Interface mutations in a nanobody designed against a bacterial DUF3224 protein

The target was a bacterial DUF3224 domain-containing protein, and the sequence used may represent a single domain of it. The site lay mainly on β-strands, whose aromatic and aliphatic side chains were bordered by acidic residues in and near the loops.

Target sequence: MKTRITVPFEITGWDQVPYAEQDEGPQLARAAVKKTFAGELSGTSTAELLLCSADDAHAGYIAQERVTGRLADREGTFVMQHGGIVDGEEQRPFGRIVPGSATGALAGLRGNVVFMHDAQGARLQLDYEFV

Starting nanobody sequence: QVQLVETGGGLVQPGGSLRLSCTASGFPIFLFRMNWVRQAPGKGLEWLSSISPLREKTLYADSVKGRFTISRDNAKNTLYLQMNSLQPDDTAVYFCAKTTFSGDSRTIDYWGQGTQVTVSS

Co-folded model of the target and the binder:
Amino acid sequence: MKTRITVPFEITGWDQVPYAEQDEGPQLARAAVKKTFAGELSGTSTAELLLCSADDAHAGYIAQERVTGRLADREGTFVMQHGGIVDGEEQRPFGRIVPGSATGALAGLRGNVVFMHDAQGARLQLDYEFV
Amino acid sequence: QVQLVETGGGLVQPGGSLRLSCTASGFPIFLFRMNWVRQAPGKGLEWLSSISPLREKTLYADSVKGRFTISRDNAKNTLYLQMNSLQPDDTAVYFCAKTTFSGDSRTIDYWGQGTQVTVSS
């Protein structure tokens, strides 16, 4: 049975370091990011981000993020891989739970993730199931 | 959807300092060029400063160069403007804004209600 939830989160840490700097071309950085989720998914996460800014209108990131927490009364961990592309006015987020990454009572967790920001703040949309 | 909320304005004497804050919701600031602009009484919008997404490259209008400093905090999704050596002609409503297509820092998209800065003896 698939379930969709929307969960607020806060970023509690952001440690960004430029890499592979050059005089021309896109700027690249990595970031270590920490989050706290409060809602139907509760817990904390750490994420490793790779960021690219090509120019003012074109940018993107990818992230690998491990959550430690509770979902549907099940405790454990799981890994998401996600990102987003900015192409002018368009923002194209994407993401999935890495199949087989869930531990503890979350074993069998799979689904899709979308990180978004709305008028109420930062949100994670999670479409999930247990198999 | 997108919202920018400016705070930190107020009344200050000539030569004084203020720090403005702008908290963004609806988008992550780390992916966009962010700007400060102002509107003095009876005048049009004046672009002041911008900061690039990743390289922390800053640009300033000649009228504020050396006195104002733009910065940001990605974890708080917040943009800052440190204003020093304020003069009466800095009196204005100050807005933060997101740069859109083409990357010209004078192209402005999404801004809040602004915060009033008044410089007066």

All structures and effects on binding were obtained by computation, and none was measured in an experiment. Residues were numbered sequentially along each chain, without an antibody scheme. Each mutant was made from, and compared with, the best design at that point, called the parent.

In the starting model, the binder's CDR1 lay against target Trp14, Leu51, Ala59, Gly60, Val86 and His117, and its Arg33 formed a salt bridge with target Asp56. CDR2 met target Gln27 and the strand from Leu51 to Ser53.

1. F27Q with L31V appeared strongly detrimental to predicted binding. In the parent, binder Leu31 rested on target Ala59, Gly60 and Val86, while binder Phe27 only grazed target Gln91 and His117. The mutant could not be placed reliably, so its contacts were unknown. Reduced hydrophobic bulk in CDR1 was a plausible cause, although neither mutation could be singled out.

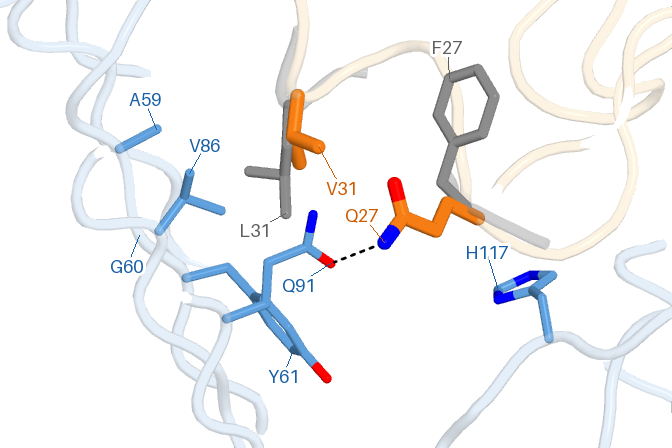
Binder mutations L31V and F27Q are shown near target Ala59, Gly60, Val86 and His117, with old side chains in gray, new ones in orange and target residues in blue. Dashes in these pictures mark polar contacts in a single prediction; the text follows the consensus of the predictions, so the two can differ.

2. The F30W and P53S mutant underperformed the parent in modelled binding. Binder Phe30 had lain against target Trp14 and Leu51, and binder Pro53 against target Ser53. A larger ring may have fitted poorly, or serine may have loosened CDR2, but no dependable model of the complex was available to support either idea.

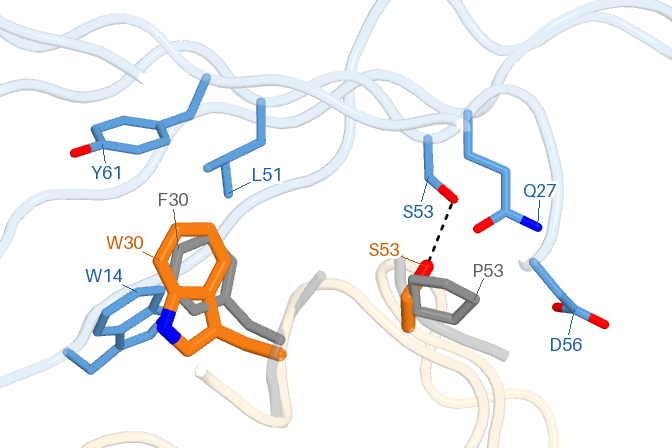
Binder mutations F30W and P53S are shown with target Trp14, Gln27, Leu51 and Ser53.

3. For F30T with L31H, the model expected binding to fall sharply. Both mutations put polar side chains where the binder had covered a largely nonpolar surface, made of target Trp14, Leu51, Ala59, Gly60 and Val86. The mutant's position was uncertain, so poorer hydrophobic burial remained an inference. The starting design stayed the parent.

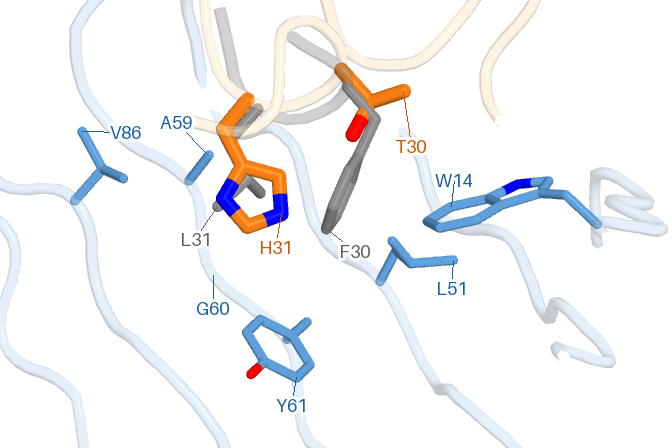
The L31H and F30T mutant is laid onto the parent's pose beside target Trp14, Leu51, Ala59 and Val86.

4. The computed verdict on P28L with F30P was improved binding, and this mutant became the parent. Binder Leu28 kept the contact with target His117, while binder Pro30 retained target Trp14 but not Leu51. Binder Leu31 took up target Leu51, left Gly60 and formed a backbone hydrogen bond to Ser53. The backbone of binder Gly26 also bonded to target Gln91. This resettling of CDR1 apparently outweighed the loss of the salt bridge from binder Arg33 to target Asp56.

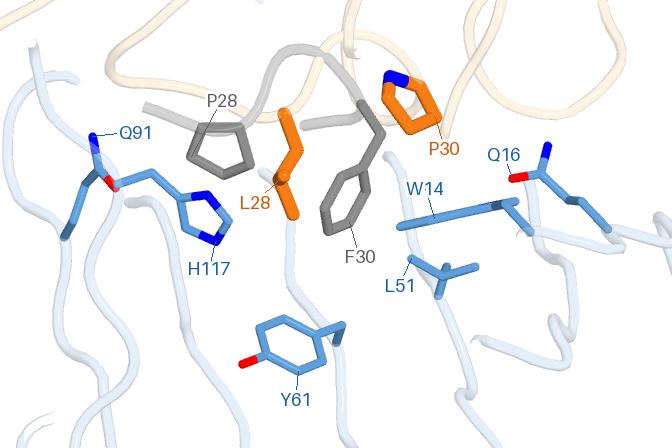
Binder mutations F30P and P28L are shown with target Trp14, Leu51, Gln91 and His117.

5. S52D with F101K appeared beneficial to predicted binding, and both were carried forward. Binder position 52 had no persistent target contact before or after, and Lys101, like the phenylalanine it replaced, only brushed target Asp56. Elsewhere, binder Arg33 regained its salt bridge, and binder Arg55 exchanged packing against target Pro18 and Glu21 for a hydrogen bond to the backbone of Asp23. Lysine may have suited the acidic surroundings, but the benefit seemed largely indirect.

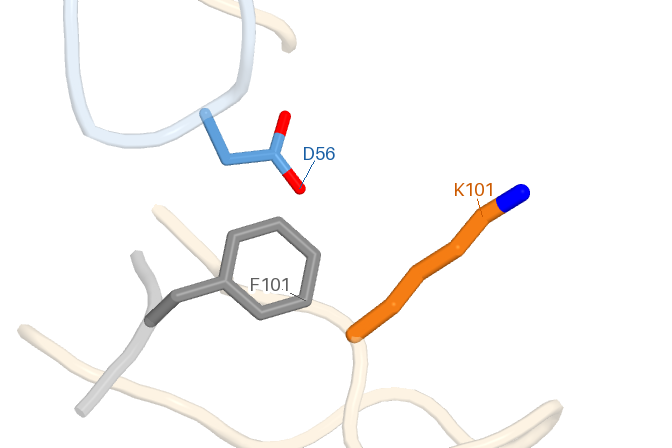
Binder mutation F101K is shown near target Asp56, with the old binder laid onto the new pose.

6. The mutant carrying F32G, T99S, S102R and I108L fell far short of the parent in modelled binding. Binder Phe32 had covered target Asp56, Ala59 and Val86, whereas glycine made no lasting contact. Binder Ser99 settled against target Asp56, binder Arg102 paired with target Asp55, and position 108 stayed clear of the target. Losing the ring may have been costly in this particular sequence, although the simultaneous mutations left the cause unresolved.

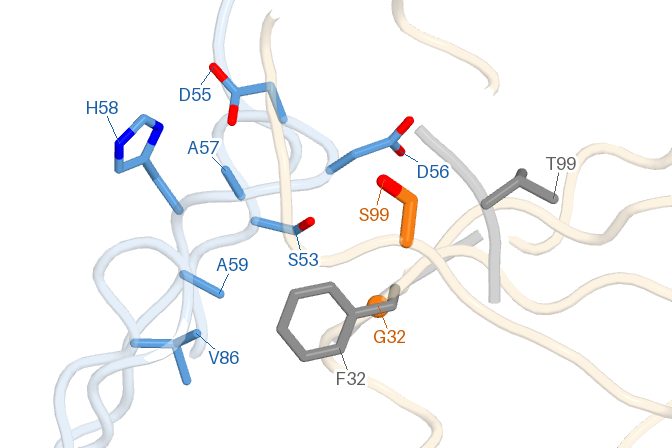
Binder mutations F32G and T99S are shown with target Asp55, Asp56, Ala59 and Val86.

7. For T99S, S102R, D104G and D109G, the model expected binding to rise, and this mutant became the parent. Binder Ser99 lay closely against target Asp56, which threonine had only skimmed. New salt bridges joined binder Arg102, Lys101 and Arg106 to target Glu89, Asp55 and Asp56, respectively. Binder positions 104 and 109 had no stable contact in either form, but removing their negative charges plausibly helped CDR3 approach this acidic edge. The result also showed that T99S and S102R were not harmful in every setting.

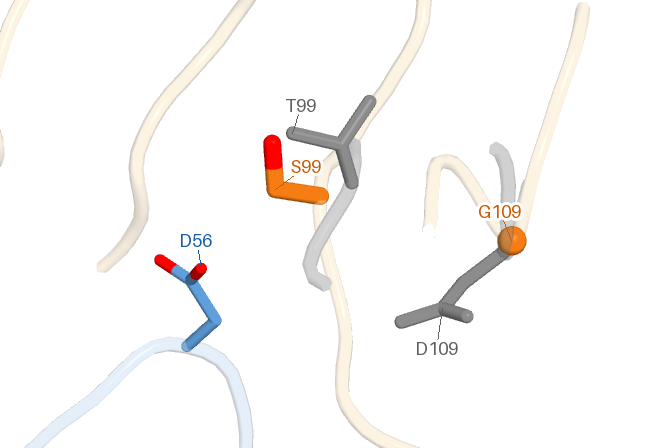
Binder mutations T99S and D109G are shown with target Asp56.

8. The computed verdict on P30F with K57T was worsened binding. Binder Phe30 reached target Leu51 as well as Trp14, and binder position 57 remained out of contact. In CDR2, Arg55 lost hydrogen bonds to target Gln27 and the backbone of Gln22, although the backbones of binder Leu54 and Arg55 gained bonds to that same Gln27. These mixed changes did not clearly explain the decline.

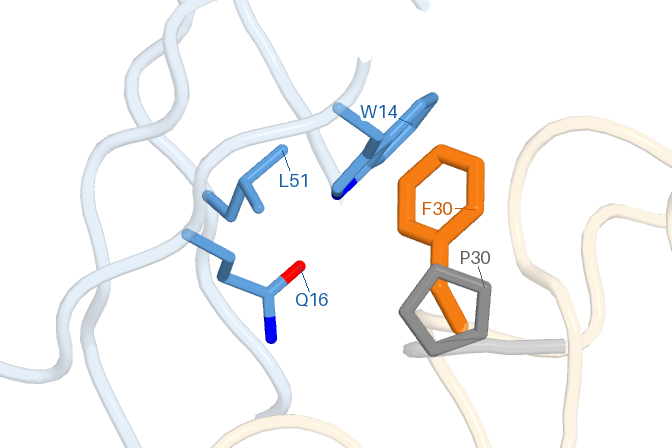
Binder mutation P30F is shown with target Trp14, Gln16 and Leu51.

9. G26L with R33H appeared severely detrimental to predicted binding. Binder Leu26 kept the backbone bond to target Gln91 and touched Asp118, but lost glycine's main-chain pairing with target His117. Binder His33 packed and hydrogen-bonded with target Asp56, but without arginine's salt bridge. Histidine, being shorter and mostly neutral, was probably a weaker partner for the carboxylate, though either mutation could have been responsible.

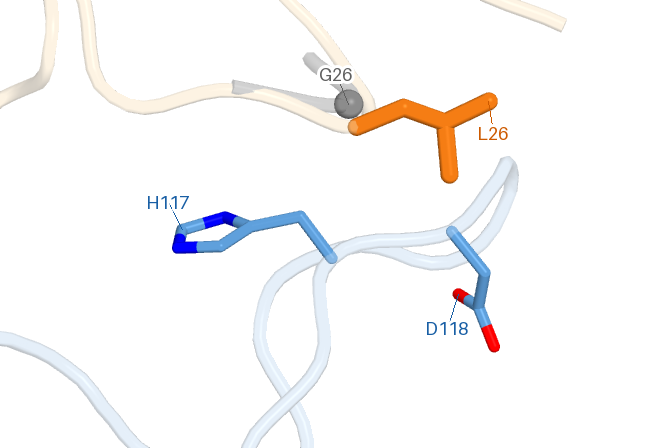
Binder mutation G26L is shown with target His117 and Asp118.

10. The mutant carrying R33Y, L54I, S99G and T100R greatly underperformed the parent in modelled binding. Binder Tyr33 and Gly99 scarcely reached target Asp56, and binder Lys101 lost its salt bridge with target Asp55. Binder Arg100 offered target Asp56 only a backbone hydrogen bond. Binder Ile54 gained target Gln16 and Pro18 but gave up Leu28, Cys52 and Ser53. Lost charge pairing and a poorer fit of the β-branched side chain may both have contributed.

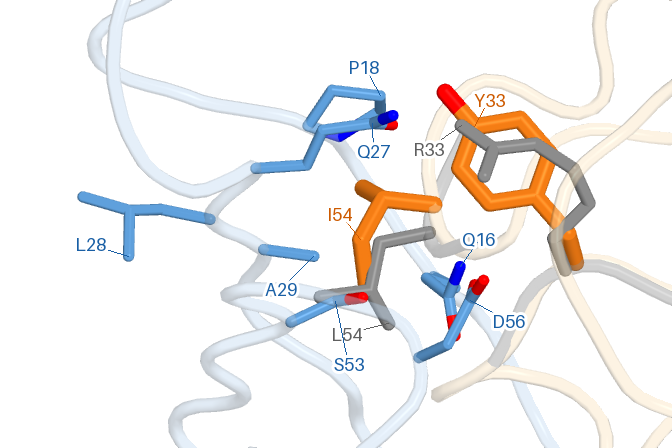
Binder mutations L54I and R33Y are shown with target Gln16, Pro18, Gln27, Ala29 and Asp56.

11. For I29F with P30F, the model expected binding to rise, and both mutations were retained. Whereas binder Pro30 had met only target Trp14, Phe30 spanned Trp14, Leu51 and Tyr61. Binder Leu28 also reached target Tyr61, binder Leu31 regained target Gly60, and binder Asp52 hydrogen-bonded to target Gln27. Neither residue at binder position 29 engaged the target steadily. Because P30F had fared worse alongside K57T, Phe29 may have shaped the loop from within so that its neighbour fitted better.

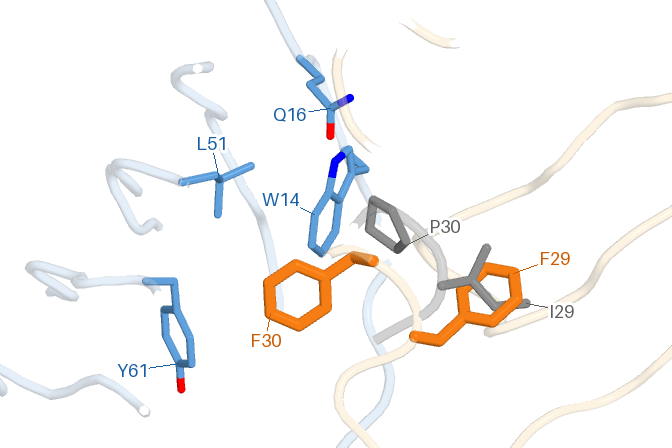
Binder mutations P30F and I29F are shown with target Trp14, Gln16, Leu51 and Tyr61.

12. The computed verdict on L31V with P53H was weaker binding. Binder Val31 kept target Leu51, Ala59 and the backbone bond to Ser53, but no longer reached Gly60 or Tyr61. Binder His53 added a hydrogen bond to target Ser53 and leaned on Gln27, while binder Asp52 lost its hold on that glutamine. Valine was perhaps too short for its patch, and histidine may have displaced a useful interaction.

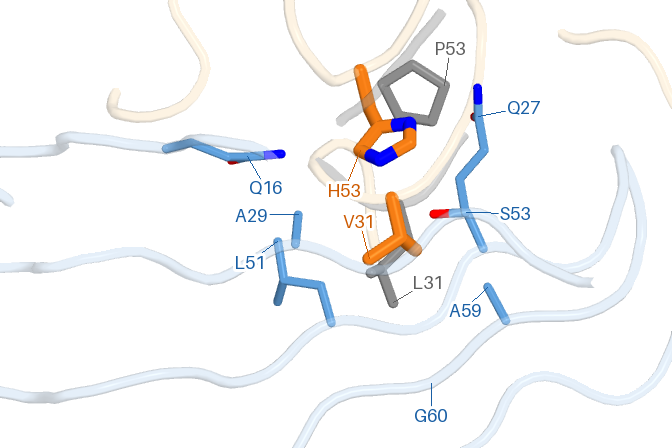
Binder mutations L31V and P53H are shown with target Gln27, Leu51, Ser53, Ala59 and Gly60.

13. G26S, F27Y, F30L and L54F together appeared highly detrimental to predicted binding. Binder Tyr27 gained packing against target Phe9, Tyr61, Phe115 and Met116 and a hydrogen bond to Lys35, and binder Phe54 preserved leucine's packing partners. However, binder Ser26 lost the main-chain pairing with target His117, binder Leu30 lost target Tyr61, and binder Leu31 lost target Leu51 and Ser53. The new contacts seemed to come at the expense of the established fit of CDR1.

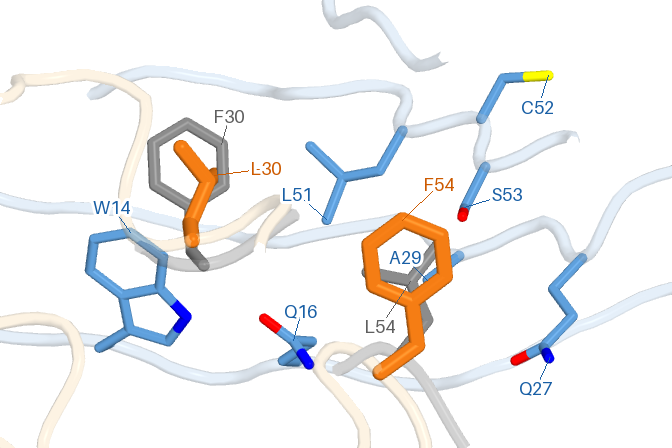
Binder mutations L54F and F30L are shown with target Trp14, Gln27, Ala29 and Leu51.

14. The K57T and I108L mutant paralleled the parent in modelled binding and was not adopted. Neither binder position engaged the target consistently before or after mutation. This tolerance suggested that K57T and I108L had not driven the declines of mutants 8 and 6, respectively, although those had different parents.

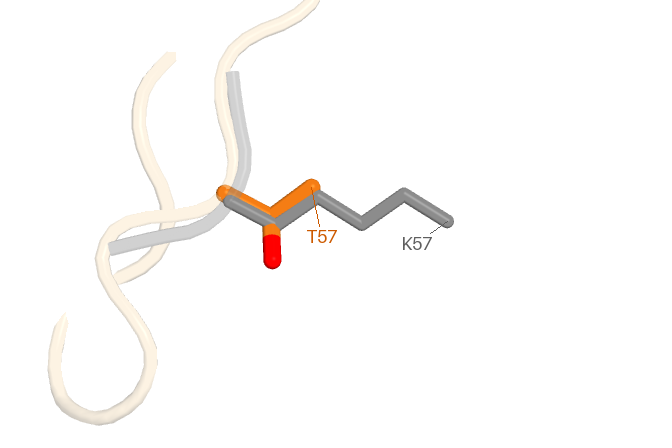
Binder mutation K57T is shown, with no target residue near enough to be drawn.

15. For F32G, E56L, K101L and T107I, the model expected binding to hold, and the parent was kept. Binder Gly32 gave up target Asp56, Ala57, Ala59 and Val86. Binder Leu101 lost the salt bridge to target Asp55 but lay along Asp55, Asp56 and Ala57. Binder position 56 still only grazed target Gln16, and binder position 107 remained uninvolved. New packing, including binder Leu28 on target Gly84 and binder Arg33 on target Asp56, may have offset the losses.

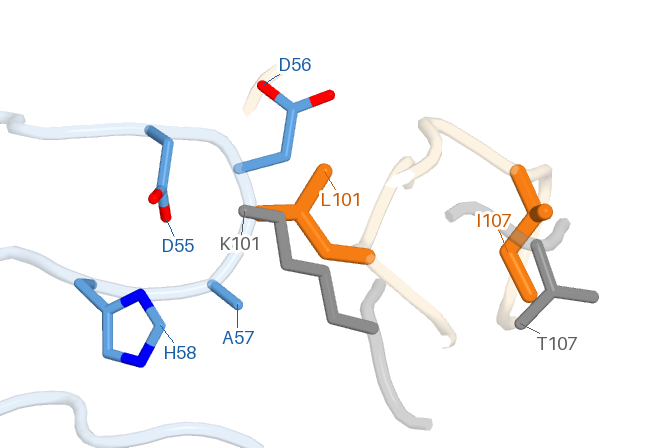
Binder mutations K101L and T107I are shown with target Asp55, Asp56, Ala57 and His58.

16. The computed verdict on G26L with L31Q was worsened binding. Binder Leu26 touched target Asp118 and Ala119 but again lacked the main-chain pairing with His117. Binder Gln31 hydrogen-bonded to the backbone of target Gly60, yet lost packing against Leu51, Gly60 and Tyr61. The polar bond probably did not repay the lost burial, although the shares of the two mutations could not be separated.

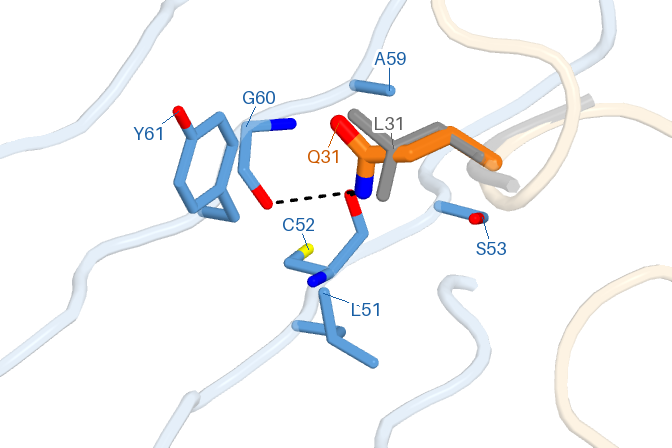
Binder mutation L31Q is shown with target Leu51, Ser53, Ala59, Gly60 and Tyr61.

17. F32G with K101L appeared inconsequential for predicted binding, and the parent was unchanged. As in mutant 15, binder Gly32 lost the ring's contacts while Leu101 lay along target Asp55 to Ala57, so E56L and T107I had evidently added little. Binder Phe32 was thus dispensable here. The contrast with mutant 6 may have reflected compensation by Leu101 or by the mutations adopted in between.

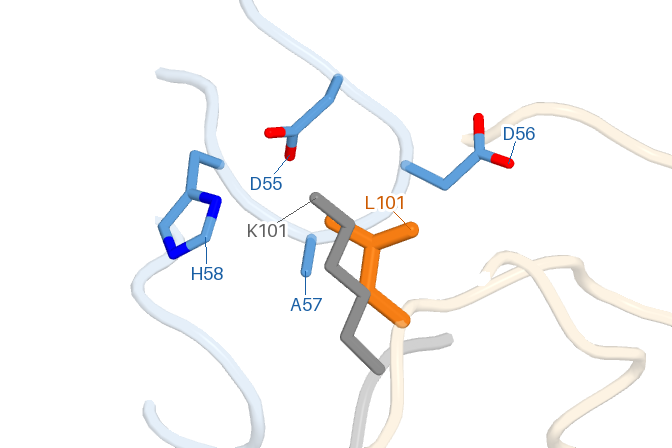
Binder mutation K101L is shown with target Asp55, Asp56, Ala57 and His58.

The best design overall was mutant 11, which had a confidently modelled interface and was predicted to bind far better than the starting nanobody. It carried P28L, I29F, S52D, T99S, F101K, S102R, D104G and D109G, with position 30 returned to phenylalanine.

Final nanobody sequence: QVQLVETGGGLVQPGGSLRLSCTASGFLFFLFRMNWVRQAPGKGLEWLSSIDPLREKTLYADSVKGRFTISRDNAKNTLYLQMNSLQPDDTAVYFCAKSTKRGGSRTIGYWGQGTQVTVSS

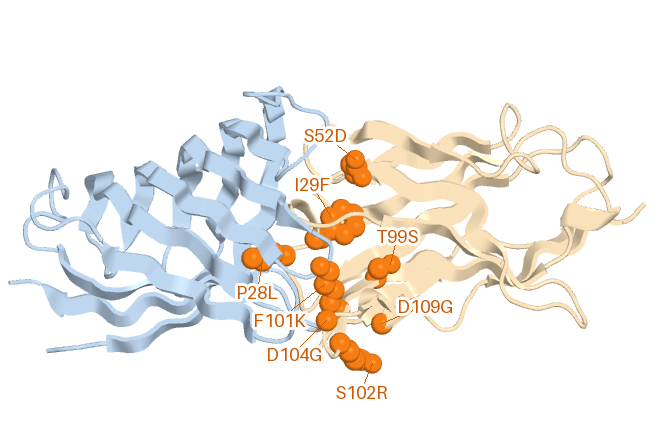
The whole final complex is shown with the target in pale blue, the binder in pale orange and the side chains that differ from the start as orange spheres.

Taken together, the predictions favored a hydrophobic CDR1, with binder Leu28, Phe30 and Leu31 covering target Trp14, Leu51, Ala59, Tyr61 and Val86, and binder Phe29 perhaps supporting the loop. They favored glycine at binder position 26, whose backbone paired with target His117. In CDR2, the preferred arrangement placed Leu54 between target segments Gln27 to Ala29 and Leu51 to Ser53, with binder Asp52 hydrogen-bonded to target Gln27. Opposite target Asp55 and Asp56, it placed the basic binder residues Arg33, Lys101 and Arg106 and a CDR3 with fewer acidic side chains, although Lys101 and Phe32 could be replaced together at little predicted cost. The predictions disfavored mutants that enlarged binder position 26, made position 31 shorter or polar, removed the charge at 33, or replaced Pro53 or Leu54. Because each mutation was examined in combination with others, these preferences were most credible where they recurred, as at binder positions 26 and 31.